# Designing a minibinder for an acidic helical surface of inositol-1-monophosphatase

How can a small protein grip a surface where nonpolar side chains lie among charged ones? Covering nonpolar groups releases water favorably, but burying a carboxylate without a partner is costly. This site on bacterial inositol-1-monophosphatase poses that problem, with helices that display several glutamates alongside isoleucine, phenylalanine and methionine.

Target sequence: MDLQRIIYLVKETEEIITNREMAAHVKEKGVADYVTQVDVAVQNFLKEELYKLYPEIQFLGEETGLQQMNTDSYWILDPVDGTTNLIHDYHHSVVSLALCQQNEIVLGIVYDPYHDEVFSAVKGEGSFLNGKPIHVSSAKKLSETIIGIGTAKRELAKENFTRFLKVYENSQDIRRLGSAALELAYTACGRQGGYFEVYLNPWDYAAGILLVEEAGGKVTDWIGNKLNPRQGNQVIGTNGNIHQELLRIL

Starting minibinder, 93 residues: SSNRFSFARAAIRAVREERREGRPPSKLGNFAIAAFLFAAEFKDDDDFDFDDDDFDDDKNFKKFKDYLKENYGYDDEDEFDEFRKKVKRVLKR

Folding the sequences together gives this model.
Amino acid sequence: MDLQRIIYLVKETEEIITNREMAAHVKEKGVADYVTQVDVAVQNFLKEELYKLYPEIQFLGEETGLQQMNTDSYWILDPVDGTTNLIHDYHHSVVSLALCQQNEIVLGIVYDPYHDEVFSAVKGEGSFLNGKPIHVSSAKKLSETIIGIGTAKRELAKENFTRFLKVYENSQDIRRLGSAALELAYTACGRQGGYFEVYLNPWDYAAGILLVEEAGGKVTDWIGNKLNPRQGNQVIGTNGNIHQELLRIL
Amino acid sequence: SSNRFSFARAAIRAVREERREGRPPSKLGNFAIAAFLFAAEFKDDDDFDFDDDDFDDDKNFKKFKDYLKENYGYDDEDEFDEFRKKVKRVLKR
Repeated sequence: MDLQRIIYLVKETEEIITNREMAAHVKEKGVADYVTQVDVAVQNFLKEELYKLYPEIQFLGEETGLQQMNTDSYWILDPVDGTTNLIHDYHHSVVSLALCQQNEIVLGIVYDPYHDEVFSAVKGEGSFLNGKPIHVSSAKKLSETIIGIGTAKRELAKENFTRFLKVYENSQDIRRLGSAALELAYTACGRQGGYFEVYLNPWDYAAGILLVEEAGGKVTDWIGNKLNPRQGNQVIGTNGNIHQELLRIL
Repeated sequence: SSNRFSFARAAIRAVREERREGRPPSKLGNFAIAAFLFAAEFKDDDDFDFDDDDFDDDKNFKKFKDYLKENYGYDDEDEFDEFRKKVKRVLKR
């Protein structure tokens, strides 16, 4: 598996994602429709290039949508994580790519084209930002660090904002970046001590699992169990030190 | 031989070559994005394989120009010709 070649391919998506001059030429279609087309174009580009390099590795959901893959080796891709951010030109949108083998995430890449930041990990080899080793935050207490929050499932907003209040009262501060993959990448590099969200799909969290774990952190569901990378999960990712403290207040 | 995204991929590589050589982004980047969007919209149409042979087909390139005009308001033939030339140069490699 040639990590640097895969990173090169992922970085080629910069022009597709970041160009706002093209969005200004949308006549009757809205910016949201344009962003949907960008998402499809990034997906098609990366799928074709990765199939050329590794023709036996399929993509999650490619065969029959949400059905289980019938192979031990498959890609999990979110071509643009943070599409609301992209619609509003917020500059918090990333490409998230993971490789799952035998139900384990073995490669993860999160690419932020706006800040030219490539977060990468291979299982057993550590986590990196632009080729430099990274580690989770050394914070020992929730009160010493920033916690990322996710607002998934609007029907659960009341419950979620009760949790956000508890986290705000007990942490140094909270952030909501608008991209789950970016939240986990920032947890992996220690910019924040943790992140949680009540529901994420595999393409939102798969690369982030490996990034956090290979940086010395921990990722579980909200009862402390390992995630199943084939389905939606409750997700909590932290520097490890604060994991149980955060779980207790969710 | 190639797939229907060969032209769009070549266009992205042409953009990266211009950037590496220090030339500012022009409409080449916008046209490369549009080529990807166009290919995705017509991926099931076998007449839109933008490899070397199909790229030289003025009928297919006219459909791409019409797509750019209708969806994004581009209508400068000199810009289209320059784009086609730059992509064709990459495809010859």

Every structure and effect described here is a prediction, and none rests on a binding measurement. Each variant is made from, and compared with, the working design, meaning the best design so far. Edited positions always belong to the binder.

## 1. R9→Y

The edit R9→Y, in helix 1, is strongly disfavored by the calculation. In the starting design, binder R9 lies against target F45 and E49 and forms a salt bridge with E49, although it also sits near the positive charge of target K52.

With tyrosine, no reliable bound arrangement emerges. Tyrosine removes the like-charge pairing but cannot form the salt bridge, which suggests that the attraction matters more than the repulsion. R9 stays.

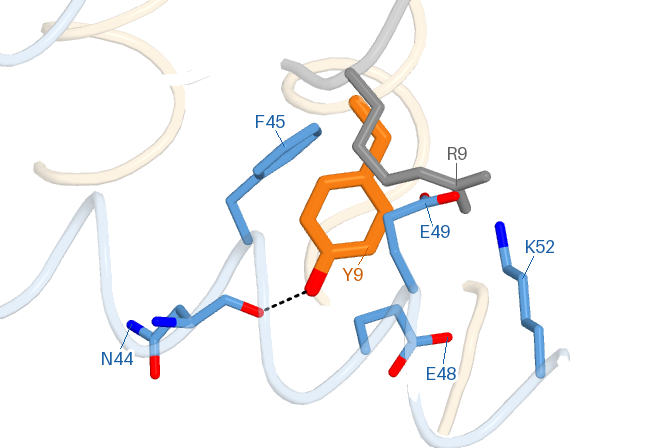
R9→Y beside target N44, F45, E48, E49 and K52, with the old side chain in gray, the new one in orange and target residues in blue. In every panel, a dashed line is a polar contact in that particular model; a bond that most other predictions lack is treated as absent in the text.

## 2. F5→Y and L37→P

Together, F5→Y and L37→P are predicted to diminish binding sharply. Binder F5, in helix 1, rests on target N44 and E48, while binder L37, in helix 2, meets target Y34 and Q37.

The variant cannot be placed on the target with confidence. Proline lacks the backbone NH that a helix uses for hydrogen bonding, making it the likelier culprit, but the added tyrosine hydroxyl is not tested separately. Neither edit is kept.

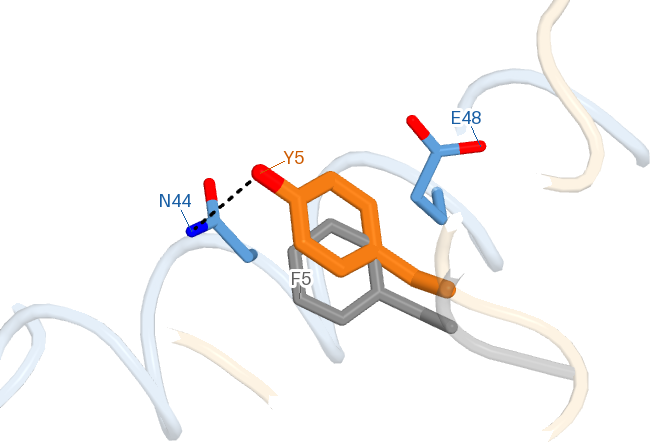
F5→Y with target N44 and E48.

## 3. F36→I

The calculation strongly favors F36→I, in helix 2. Phenylalanine and isoleucine touch the same nonpolar patch, formed by target I16, A41 and F45, so the contact changes lie elsewhere. Binder L37 gains packing against target V40 and A41, and binder R16 against target E15. Meanwhile, binder R9 loses its contact with target F45, and binder I33 with target E15.

A plausible reading is that the smaller side chain still covers the patch while letting its neighbors settle more snugly. This variant becomes the working design.

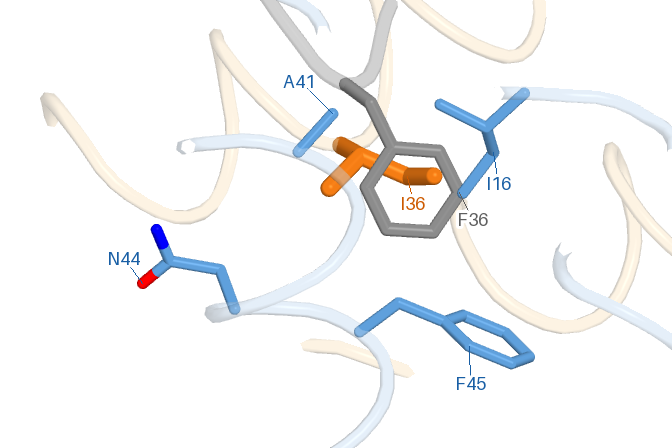
F36→I among target I16, A41, N44 and F45.

## 4. S6→K and K43→D

Pairing S6→K with K43→D is heavily disfavored by the calculation. Neither binder S6, in helix 1, nor binder K43, in a loop, holds a steady target contact in the working design, yet the variant has no dependable binding mode.

Lost contacts do not explain this. An aspartate near target E48 might be repelled, but that is conjecture, and either edit could be responsible. Both are dropped.

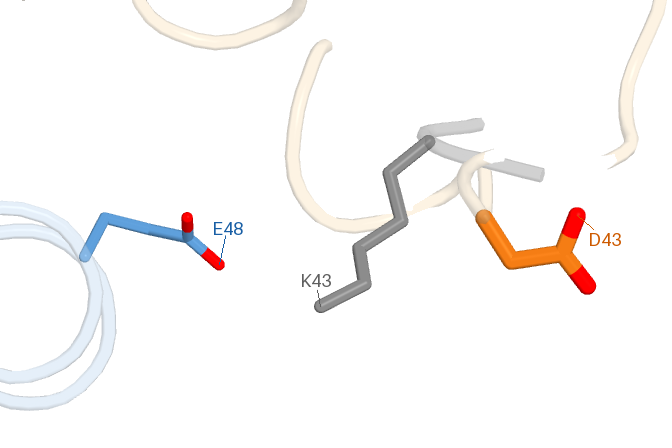
K43→D near target E48, with the variant laid onto the working design's pose.

## 5. L91→R

L91→R, in helix 4, is predicted to diminish binding. Neither side chain touches the target consistently, so the interface offers no explanation. Replacing a nonpolar residue with a charged one may disturb the binder's own packing. The working design keeps L91.

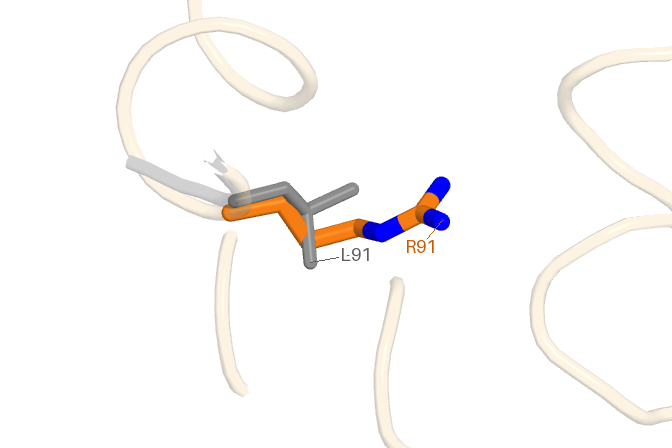
L91→R, with no target residue close enough to be drawn.

## 6. R16→D and A34→T

A large loss of binding is predicted for R16→D with A34→T. Binder R16, in helix 1, forms salt bridges with target E14 and E15, lies along E12 and E15, and hydrogen bonds to the backbone of target K11. Binder A34, in helix 2, only grazes target M22.

The variant yields no convincing complex. Putting a short, negative side chain among glutamates probably turns attraction into repulsion, though a contribution from threonine cannot be excluded. Neither edit is carried forward.

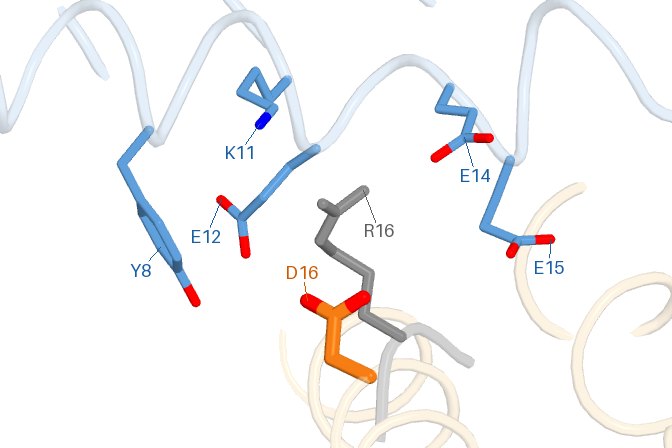
R16→D with target Y8, K11, E12, E14 and E15.

## 7. R19→E and Y72→N

The calculation strongly disfavors the combination of R19→E and Y72→N. Binder R19, in helix 1, touches target E15 and pairs with its charge. Binder Y72, in helix 3, spreads across target M22, H25 and V26 and hydrogen bonds to target Q37.

Where the variant would sit is uncertain, and each edit offers a possible cause. Glutamate would face a like charge, and asparagine is too small to replace the ring's packing surface. The working design is unchanged.

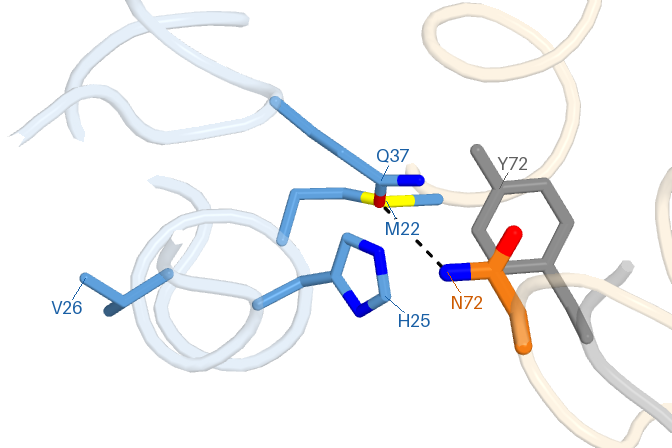
Y72→N beside target M22, H25, V26 and Q37.

## 8. N30→R

In helix 2, N30→R is predicted to diminish binding greatly. Binder N30 tucks against target E21 and M22, hydrogen bonding to target N19 and to the backbone of M22.

Arginine gives no trustworthy placement, even with a glutamate nearby. The position appears to suit a compact amide with the reach for those hydrogen bonds, and a complementary charge seems unable to make up for a poor fit. N30 is retained.

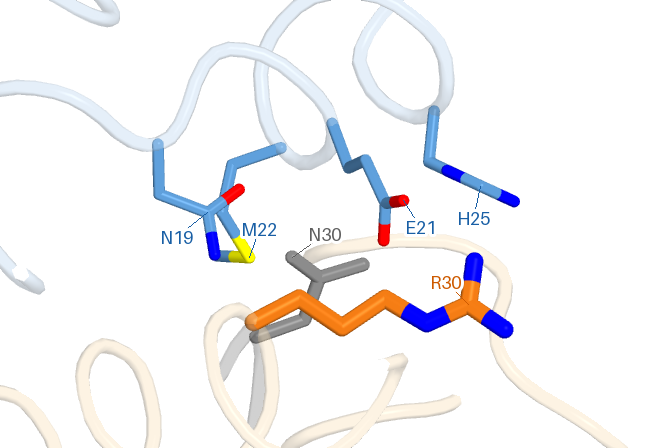
N30→R with target N19, E21, M22 and H25.

## 9. R19→P and I36→L

The variant carrying R19→P and I36→L is strongly disfavored by the calculation. In the working design, binder R19 makes its salt bridge to target E15, and binder I36 covers target I16, A41 and F45.

No clear docking arrangement remains. Proline removes the charge and may distort helix 1, while leucine preserves nonpolar character but shifts the branch point. Because they arrive together, the result does not show whether leucine alone is tolerated. Both edits are set aside.

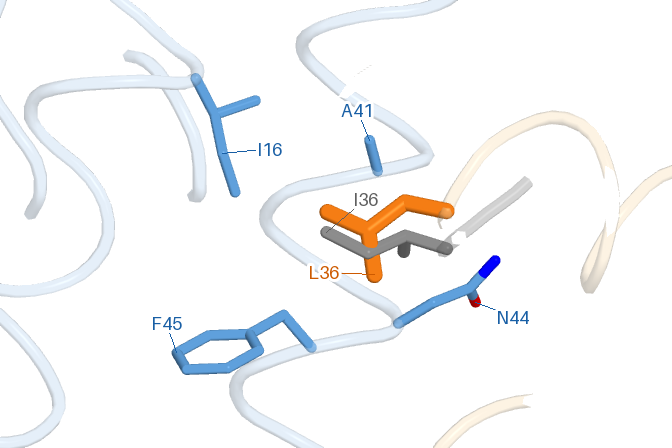
I36→L among target I16, A41, N44 and F45.

## 10. S2→E and L37→Y

Predicted binding diminishes steeply with S2→E and L37→Y. Binder S2, in the N-terminal loop, has no persistent partner on the target, whereas binder L37 fits against target Q37, V40 and A41.

The modelled complex is too uncertain to assign new contacts. Tyrosine may be too bulky for the space that leucine fills, although extra negative charge could also count against a binder for this acidic site. Neither edit is adopted.

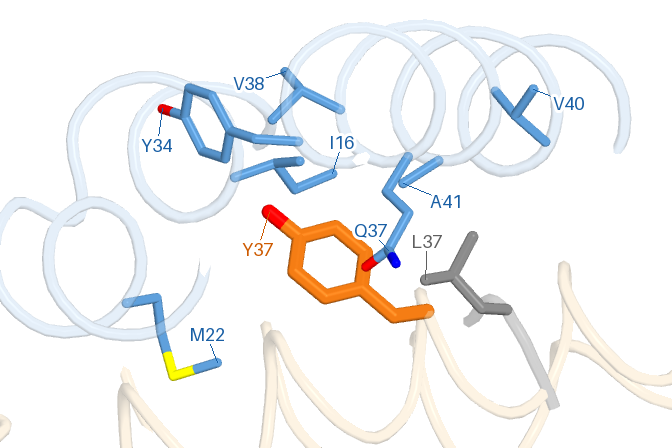
L37→Y surrounded by target I16, M22, Y34, Q37, V38, V40 and A41.

## 11. L37→G and A40→I

L37→G and A40→I, both in helix 2, are together heavily disfavored by the calculation. Binder L37 contacts target Q37, V40 and A41, and one turn along, binder A40 sits against target N44.

The variant finds no well-defined seat. Glycine removes the leucine's packing and tends to loosen helices, while isoleucine may crowd a spot that accommodates a methyl group. Either could account for the result, and the working design keeps L37 and A40.

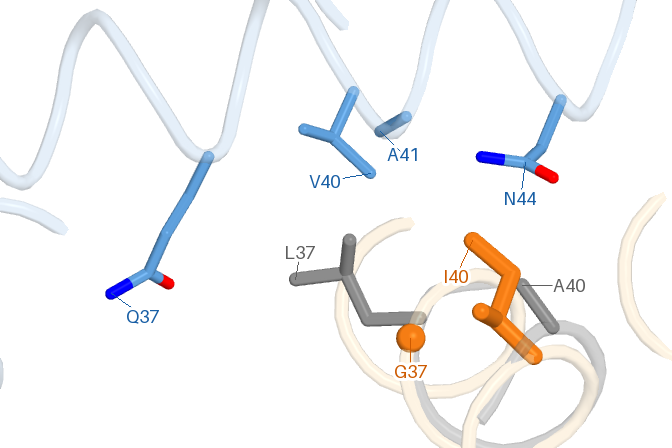
L37→G and A40→I near target Q37, V40, A41 and N44, with the variant laid onto the working design's pose.

## 12. R13→Y

R13→Y is predicted to diminish binding by a wide margin. From helix 1, binder R13 forms salt bridges with target E12 and E49, which are distant in sequence but both within reach of its guanidinium group.

Tyrosine is neutral and cannot reproduce that pairing, which probably explains why this variant lacks a credible bound structure. R13 remains.

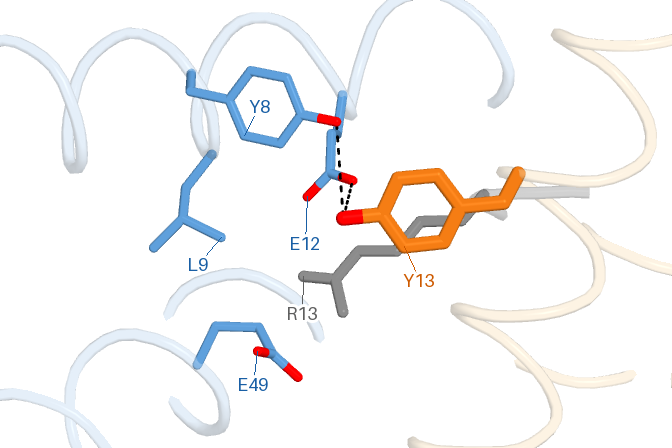
R13→Y with target Y8, L9, E12 and E49.

## 13. R16→W

The calculation strongly disfavors R16→W. The edit removes the side chain that pairs with target E14 and E15 and reaches the backbone of target K11, and the binder's position becomes unresolved.

Unlike variant 6, this changes position 16 alone and adds no negative charge. Losing the arginine's interactions may therefore be costly even without repulsion, though the rigid indole could also fit badly. The working design retains R16.

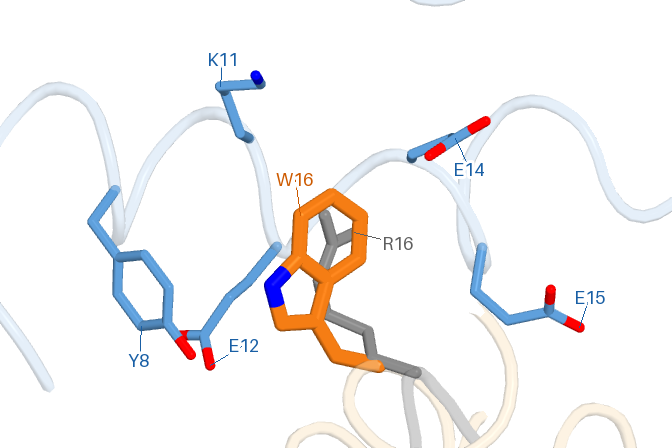
R16→W beside target Y8, K11, E12, E14 and E15.

## 14. V15→A and A39→F

Together, V15→A and A39→F are predicted to boost binding. In helix 1, binder V15 leans on target E15, which the smaller alanine only brushes. In helix 2, binder A39 has no steady contact, whereas F39 reaches target E48, plausibly covering the nonpolar stem of that glutamate.

Elsewhere, binder R9 gains a salt bridge to target E12, regains contact with target F45 and is no longer close to target K52. Binder R13 loses its salt bridge to target E49. The new ring contact and the better surroundings of R9 may explain the gain, but neither edit can be credited alone. Both enter the working design.

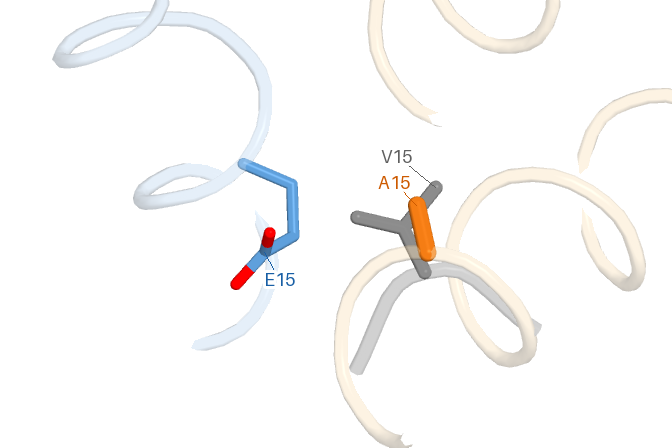
V15→A next to target E15.

## What the predictions favor at this site

The best design overall is variant 14, which differs from the start by V15→A, F36→I and A39→F. The calculation strongly favors it over the starting design, and its interface is predicted with confidence.

Final sequence: SSNRFSFARAAIRAAREERREGRPPSKLGNFAIAAILFFAEFKDDDDFDFDDDDFDDDKNFKKFKDYLKENYGYDDEDEFDEFRKKVKRVLKR

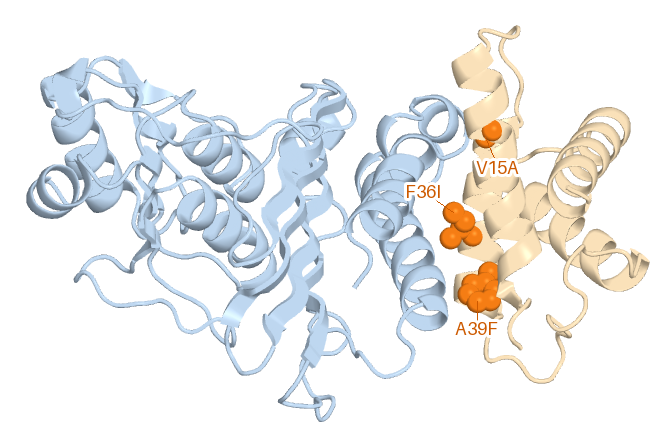
The whole final complex, with the target in pale blue, the binder in pale orange and the side chains that differ from the start as orange spheres.

Along binder helix 1, the predictions favor long, positive side chains. R9, R13, R16 and R19 face the target's glutamates E12, E14, E15 and E49. Single edits support arginine at binder positions 9, 13 and 16, while the evidence for position 19 comes only from paired edits.

Over the target's nonpolar patch of I16, V40, A41 and F45, the favored design places medium-sized aliphatic residues: binder I12, I33, I36 and L37. The clearest evidence is at position 36, where isoleucine is much preferred to phenylalanine. Positions 12 and 33 are supported by modelled contacts alone.

Around this patch, the predictions favor a compact hydrogen-bonding residue at binder position 30, facing target N19. Aromatic residues extend the modelled interface, with binder F5 and F39 against target E48, and binder Y72 across target M22, H25 and V26.

The predictions argue against trading interface arginines for aromatic rings, putting arginine at binder position 30, and assuming that a residue away from the interface, such as binder L91, is free to change. Less directly, the paired edits warn against acidic residues facing the glutamates, proline or glycine within the contact helices, and extra bulk at binder positions 37 and 40.